A binder to this site on the O-acetyl-ADP-ribose deacetylase of Schleiferilactobacillus faces a mixed chemical problem. Arginines and a lysine offer positive charge, while nearby loops expose backbone, nonpolar side chains and a tyrosine ring. Charges must find partners, and nonpolar surface must be covered without stranding polar groups away from water.

Target sequence: MNYHEEVQDLFDAPAAYVLAHCIAADVGMGAGIALTFRRKYPEMPGAVLDAEPAIGDAVRYTAPDGRVIYNLITKGSSYQKPLRSDFEASLRTLKKEMLAQHETHLAIPLIGAGLDRLDWRESAPFIQELFADTDVDIMVCRLK

Starting design, a helical minibinder of 63 residues: QESVDEFETRLYDEREEEFFDEQDELAERGEPLTDEELKEAWKEMMEEVEREIEEYEEQWRAQ

In silico complex, binder last:
């Protein structure tokens, strides 16, 4: 497993990278990086909603341009904050699905940080430990 | 001058940050909102944001 943090736009990640971000089961996608995902992939919210998402899911979407995006369902409604255990459950589902799909490159923002109020100092070690037994390359993208 | 998309992004980010900051402050005082109160407050904030975006778009059309 490779883990590195970059000052870079998530959406400019090399084509080999699948992307992931956190959303609510109500698929609101109204703020932060989720709004940018909604604008770039306007059909994704409907596709995720059609999958009947539940907390702990990692809902995989393949965009028309070939980009794979995982929507991690970490809370029930957009006005809520996720439980750490639900955030971690969705990440375990992400790992399981990536391995089943033979995906070896993951690009993420500081998922769970900011509006979701999960401490990145706890989340980063968890992610590294979760993927430690894999050959996955993890790139964390931040803007500064 | 911000584009409409840039304004929308900044406004949603600021208002959602304020929303969760306010809830954190209430919880620290032992006065957290109920789930129904949170849902209502969120709805009111979103309606206000949408109205402000519409006003900004209107200013763009008037130029």
């Amino acid at each position: 497993m490779n883990y590195h943090e970059e000052v870079q736009d998530l959406f400019d990640a090399p084509a080999a990278y699948v992307l992931a971000h956190c959303i609510a089961a109500d698929v609101g996608m109204g703020a932060g990086i989720a709004l940018t995902f909604r604008r770039k992939y306007p059909e994704m919210p409907g596709a995720v909603l059609d999958a009947e998402p539940a907390i702990g899911d990692a809902v995989r979407y393949t965009a028309p341009d070939g980009r794979v995006i995982y929507n991690l369902i970490t809370k029930g409604s957009s006005y809520q904050k996720p439980l750490r255990s639900d955030f971690e459950a969705s990440l375990r589902t992400l790992k399981k699905e990536m391995l089943a799909q033979h995906e070896t490159h993951l690009a993420i923002p500081l998922i769970g940080a900011g509006l979701d109020r999960l401490d990145w100092r706890e989340s980063a070690p968890f992610i590294q430990e979760l993927f430690a037994d894999t050959d996955v390359d993890i790139m964390v993208c931040r803007l500064k | 001058q911000e584009s409409v998309d840039e304004f929308e992004t900044r406004l949603y980010d600021e208002r959602e940050e304020e929303f969760f900051d306010e809830q954190d402050e209430l919880a620290e005082r032992g006065e957290p909102l109920t789930d129904e109160e949170l849902k209502e407050a969120w709805k009111e904030m979103m309606e206000e944001v949408e109205r402000e975006i519409e006003e900004y778009e209107e200013q763009w059309r008037a130029q």

All structures and binding effects here are computational predictions, with no experimental measurement behind them. Each trial mutates the binder and compares it with the baseline, the best design up to that point.

## Trial 1

Problem: In the binder's first helix, Glu16 rests against target Ala31 and Leu115, and Phe20 against target Tyr79, Gln80 and Lys81. Does Glu16Asp + Phe20Trp impair binding?

Solution: Yes, predicted binding is severely impaired, and the baseline stays. The variant cannot be placed reliably on the target. Aspartate may draw charge too close to nonpolar surface, or tryptophan may be too bulky; the pair cannot tell us which.

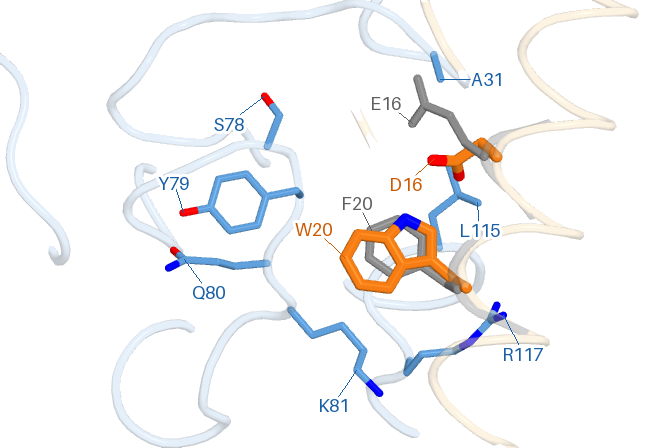
Glu16Asp + Phe20Trp overlaid on the earlier pose near target Ala31, Tyr79, Gln80, Lys81 and Leu115, with old side chains gray, new ones orange and target residues blue. Each close-up shows one of several predicted models, with close polar atoms joined by dashes; only those that persist from model to model count as bonds in the text.

## Trial 2

Problem: Thr9, in the first helix, hydrogen-bonds to target Arg39. Would Thr9Ser make the binder better?

Solution: Probably not; the prediction looks about the same, so the baseline stands. Serine keeps the hydrogen bond, suggesting that threonine's methyl group adds little.

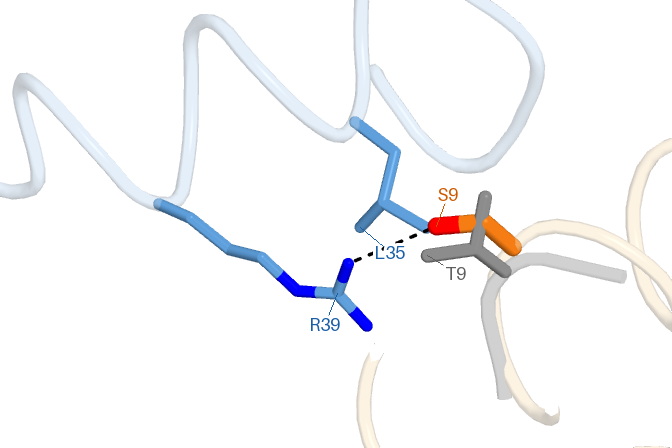
Thr9Ser beside target Leu35 and Arg39.

## Trial 3

Problem: In the first helix, Glu17 touches target Leu115 and forms a salt bridge with Arg117, while Asp24 pairs with target Lys81 and Arg117. Evaluate Glu17Asp + Asp24Leu: better binder, worse binder, or equivalent?

Solution: A far worse binder by prediction, and it is dropped. No dependable complex emerges. Shortening one acid and removing the other could leave this basic patch poorly matched, though their shares are unknown.

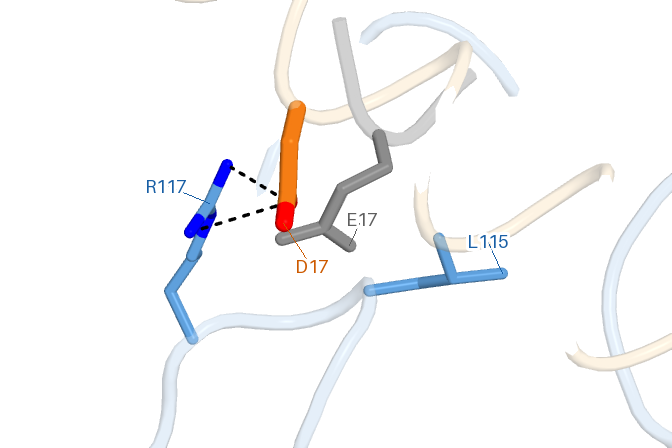
Glu17Asp beside target Leu115 and Arg117.

## Trial 4

Problem: Asp5, early in the first helix, lies against target Arg39 and makes a hydrogen bond to it involving the backbone. Asp21 forms a salt bridge with target Arg117. If we make Asp5Gln + Asp21Glu, do we lose affinity?

Solution: Yes, predicted affinity falls, and neither mutation is kept. The binding geometry becomes uncertain. Lost charge near Arg39 or an overlong acid near Arg117 could be responsible.

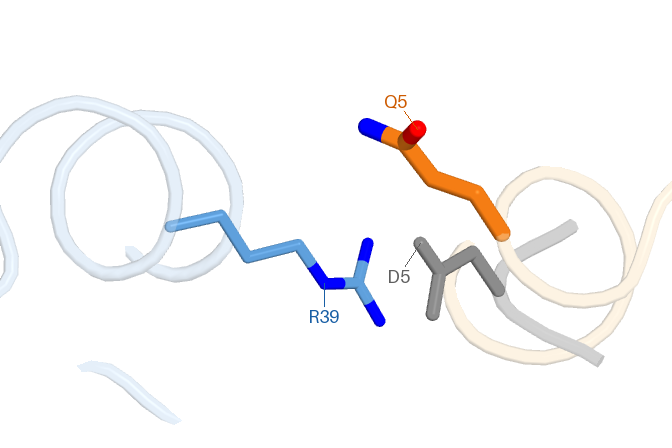
Asp5Gln beside target Arg39.

## Trial 5

Problem: Glu16 touches target Ala31 and Leu115, and Lys39, in the binder's second helix, leans on target Tyr79. Does Glu16Asp + Lys39Phe weaken the interaction?

Solution: Yes, the modelled interaction weakens greatly, with no trustworthy placement, and the baseline holds. Asp16 has now appeared twice in poor variants, which casts suspicion on it, but a rigid ring replacing the flexible lysine may also fit badly.

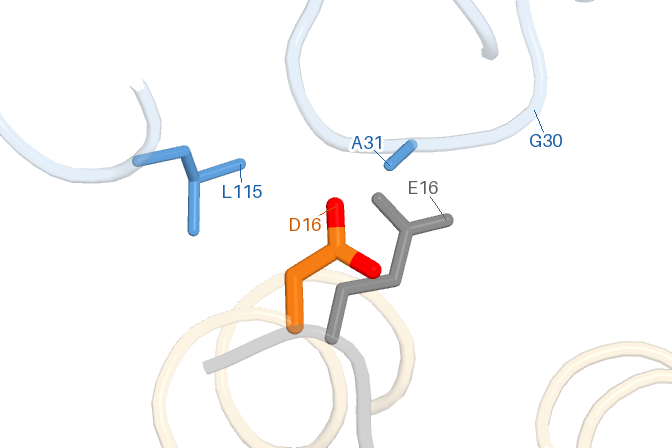
Glu16Asp beside target Gly30, Ala31 and Leu115.

## Trial 6

Problem: The binder's Phe20 covers the target loop at Tyr79, Gln80 and Lys81. How would you characterise the impact of Phe20Asp on the bound state?

Solution: The bound state is predicted to be destabilised, and Phe20 stays. The variant has no well-defined position on the target. Although an acid might seem to suit Lys81, the ring's broad nonpolar contact probably matters more.

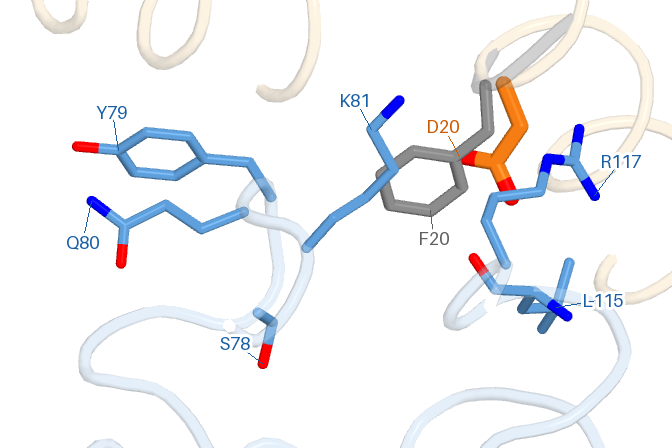
Phe20Asp overlaid on the earlier pose near target Tyr79, Gln80 and Lys81.

## Trial 7

Problem: Thr9 hydrogen-bonds to target Arg39, and Tyr12, a helical turn along, touches target Ala31. Does Thr9Ser + Tyr12Met impair binding?

Solution: No, predicted binding improves, and this becomes the baseline. Ser9 keeps the hydrogen bond, and Met12 reaches target Gly30 as well as Ala31. The binder's Glu17 gives up contact with Leu115 but gains a backbone hydrogen bond with Arg117. Since Thr9Ser alone is neutral, methionine is the likelier cause, perhaps because its flexible chain follows these small loop residues more closely than a ring can.

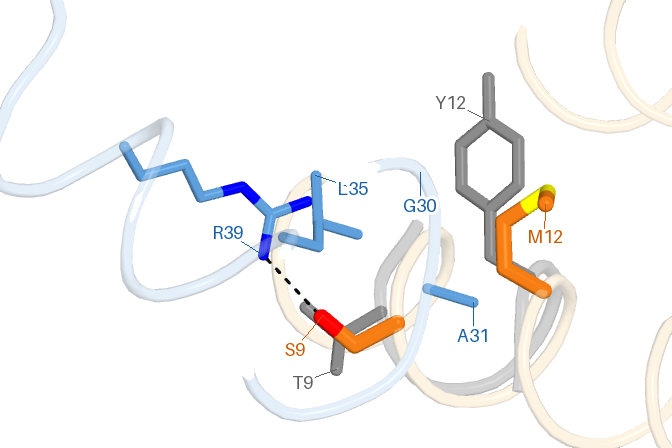
Thr9Ser + Tyr12Met beside target Gly30, Ala31, Leu35 and Arg39.

## Trial 8

Problem: Phe20 lies over target Tyr79, Gln80 and Lys81. Asp35, in the binder's second helix, touches Tyr79 and now hydrogen-bonds to it and to Gln80. Would Phe20Gly + Asp35Glu make the binder better?

Solution: Probably not; the prediction looks far worse, and the pair is discarded. No convincing bound arrangement is found. Glycine removes the ring and tends to loosen helices, while glutamate may overshoot the hydrogen-bond partners.

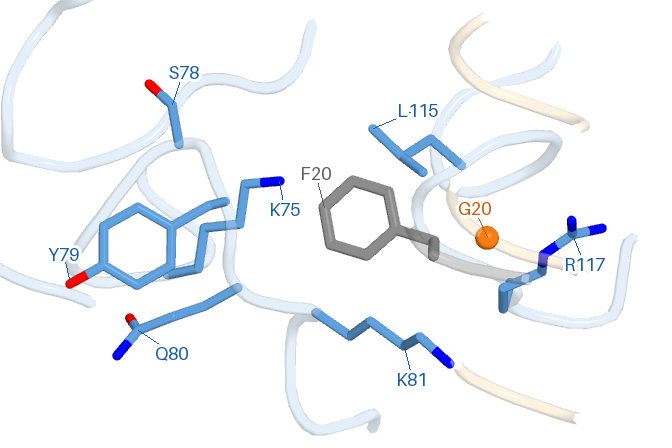
Phe20Gly beside target Tyr79, Gln80 and Lys81.

## Trial 9

Problem: Glu8, in the first helix, touches target Leu35 and forms a salt bridge with target Arg39. The binder's Lys39 rests on target Tyr79. Evaluate Glu8Tyr + Lys39Tyr: better binder, worse binder, or equivalent?

Solution: A much worse binder in the model, so the baseline remains. The tyrosines still touch Leu35 and Tyr79 respectively, but the salt bridge at position 8 disappears, as does that between binder Glu17 and target Arg117. Lost charge pairing is a plausible cause, though neither mutation is tested alone.

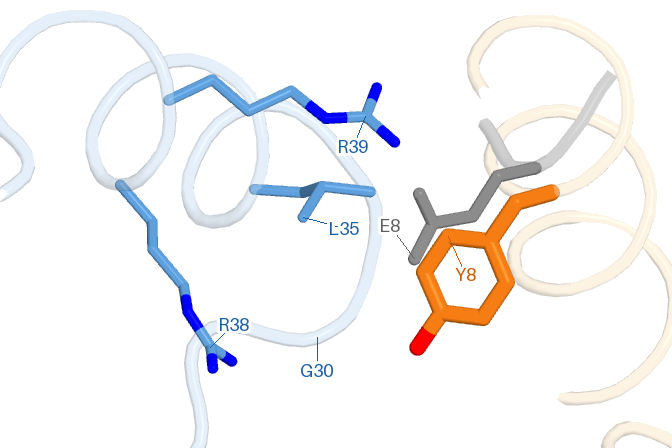
Glu8Tyr beside target Leu35, Arg38 and Arg39.

## Trial 10

Problem: Trp42, in the second helix, sits against target Ser78 and Tyr79. If we make Trp42Met, do we lose affinity?

Solution: Yes, predicted affinity falls sharply, and Trp42 is retained. The variant finds no reliable fit. Being hydrophobic is apparently not enough here; the broad, rigid indole probably supports the loop in a way a slender chain cannot.

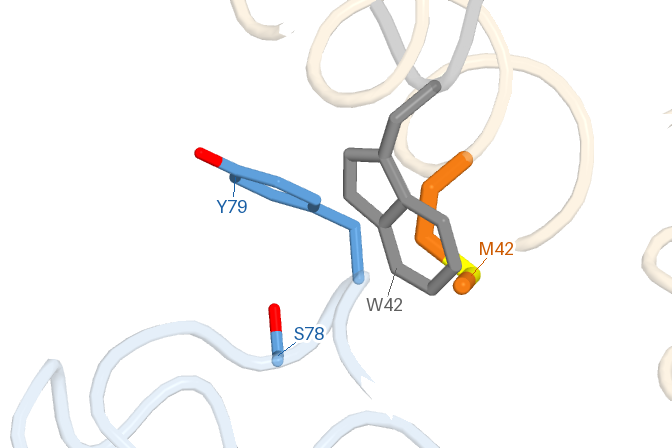
Trp42Met beside target Ser78 and Tyr79.

## Trial 11

Problem: Asp21 pairs with target Arg117, and Trp42 contacts target Ser78 and Tyr79. Does Asp21Pro + Trp42Thr weaken the interaction?

Solution: Yes, the computed interaction is far weaker, its geometry is unresolved, and the baseline is unchanged. Losing the indole could suffice, given trial 10. Proline also removes a charge and may distort the first helix.

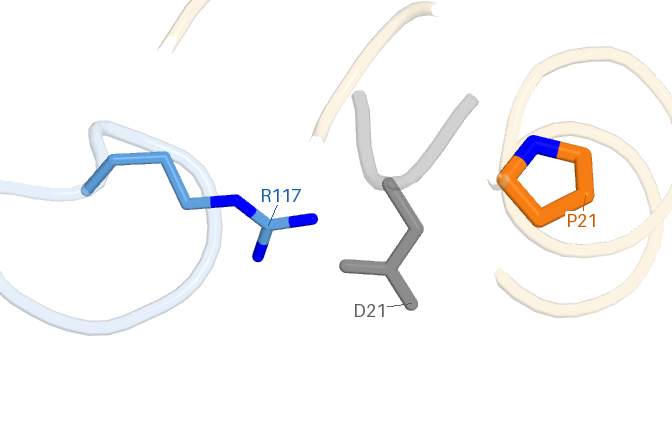
Asp21Pro overlaid on the earlier pose beside target Arg117.

## Trial 12

Problem: Asp24 bridges target Lys81 and Arg117, while binder Asp35 hydrogen-bonds to target Tyr79 and Gln80. How would you characterise the impact of Asp24Glu + Asp35Ala on the bound state?

Solution: The modelled bound state is strongly destabilised, and neither mutation goes forward. Glu24 preserves the salt bridges, whereas Ala35 makes no lasting contact. That points to the lost hydrogen bonds at binder position 35, although the longer acid may carry its own cost.

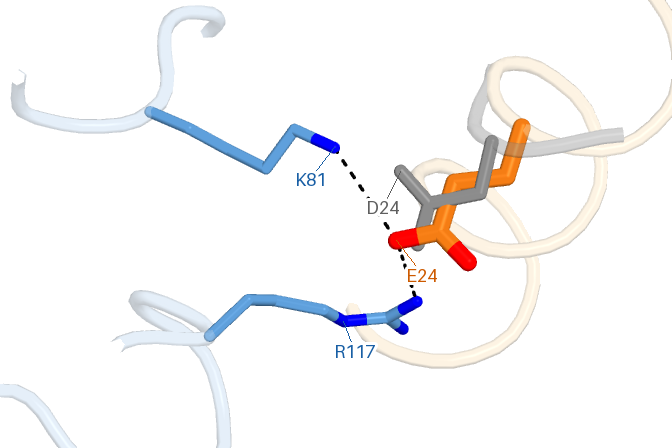
Asp24Glu beside target Lys81 and Arg117.

## Trial 13

Problem: The binder's Glu16 lies against target Ala31 and Leu115. Does Glu16Val impair binding?

Solution: No, binding is predicted to improve, giving a new baseline. Val16 touches only Leu115, and binder Glu17 loses its salt bridge with Arg117, so the contacts alone do not explain the gain. A small hydrocarbon probably suits this nonpolar spot better than a carboxylate that must shed water, which also fits the poor Asp16 variants.

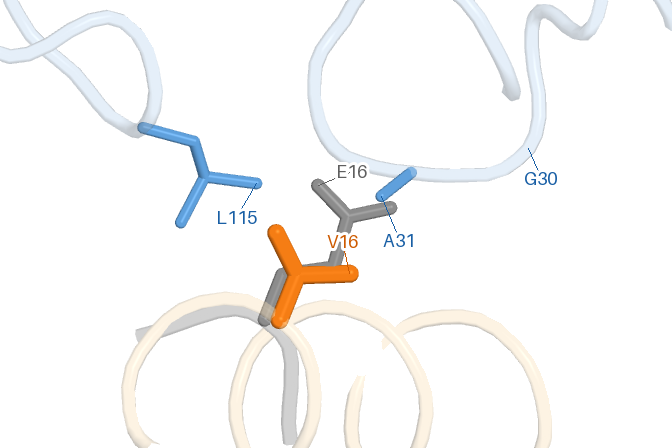
Glu16Val beside target Gly30, Ala31 and Leu115.

## Trial 14

Problem: Asp5 now has a salt bridge with target Arg39 alongside its packing and backbone hydrogen bond, and Asp21 pairs with target Arg117. Would Asp5Tyr + Asp21Gln make the binder better?

Solution: Probably not; it is predicted to be far worse and is set aside. Tyr5 keeps the packing and backbone bond but loses the salt bridge, and Gln21 only grazes Arg117. The arginines seem to prefer charged partners, though the two losses cannot be weighed separately.

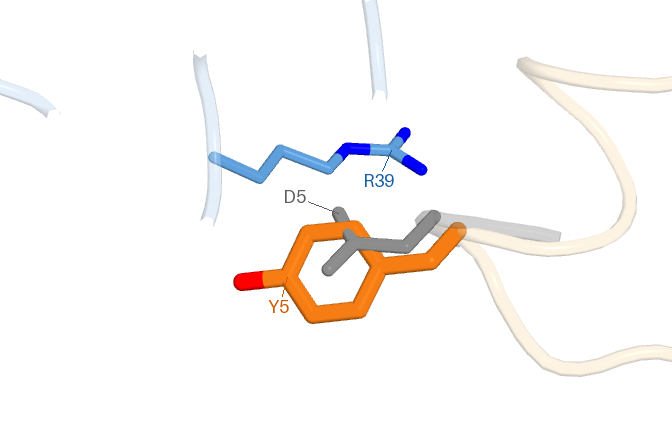
Asp5Tyr beside target Arg39.

## Trial 15

Problem: The binder's Asp24 forms salt bridges with target Lys81 and Arg117. Evaluate Asp24Tyr: better binder, worse binder, or equivalent?

Solution: A worse binder by prediction, so Asp24 stays. Tyr24 makes no persistent contact, and binder Glu17 loses its backbone hydrogen bond with Arg117. An acid here probably helps hold the basic side chains against the first helix.

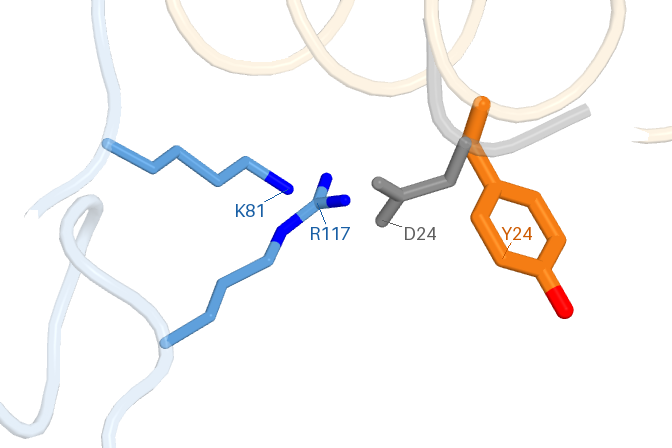
Asp24Tyr beside target Lys81 and Arg117.

## Trial 16

Problem: Gln23, in the first helix, has no regular contact with the target, while Leu38, in the second, touches target Tyr79. If we make Gln23Val + Leu38Gln, do we lose affinity?

Solution: No, we gain predicted affinity, and both mutations enter the baseline. Gln38 still lies against Tyr79 and adds a hydrogen bond to its backbone, while binder Phe19 loses contact with that tyrosine. The new bond is a plausible reason, but Val23, though still out of contact, could contribute indirectly.

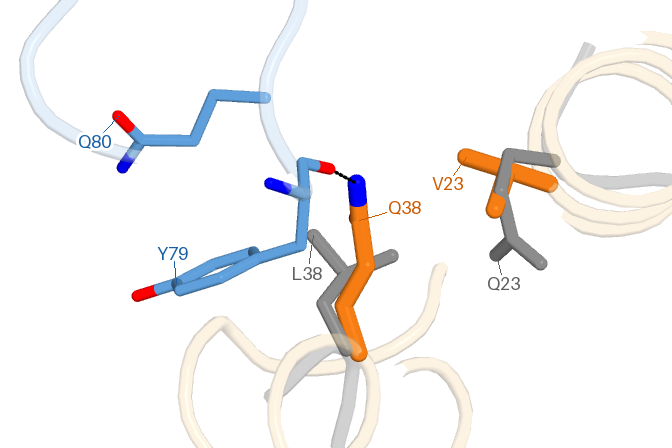
Gln23Val + Leu38Gln near target Tyr79 and Gln80.

## What the target wants

The best design carries Thr9Ser + Tyr12Met + Glu16Val + Gln23Val + Leu38Gln. It is predicted to bind far better than the starting design, with a confidently modelled interface.

Final sequence: QESVDEFESRLMDERVEEFFDEVDELAERGEPLTDEEQKEAWKEMMEEVEREIEEYEEQWRAQ

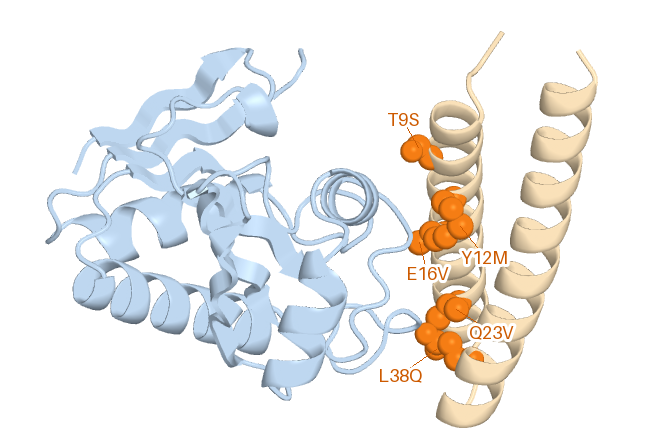
The final complex, with the target pale blue, the binder pale orange and side chains that differ from the start as orange spheres.

Along the first helix, the predictions favor acids facing the target's positive charges: Asp5 and Glu8 at Arg39, with Glu8 also reaching Arg38, Asp21 at Arg117, and Asp24 at Lys81 and Arg117. Of these, only position 24 is tested alone. Serine or threonine serves at position 9. Between the charged patches, the predictions favor modest nonpolar side chains, Met12 over target Gly30 and Ala31 and Val16 against Leu115. Binder Asp13, never varied, hydrogen-bonds to the backbone of target Gly32.

Around target Tyr79, they favor the aromatic surfaces of binder Phe20 and Trp42, together with hydrogen bonds from Asp35 and Gln38. The changes to avoid are giving up those rings, neutralising the acids that face the basic patches, and leaving a charge at position 16. On weaker evidence from paired mutations, it is also best to avoid tryptophan at binder position 20, proline at 21, altering Asp35, or replacing Lys39 with an aromatic residue.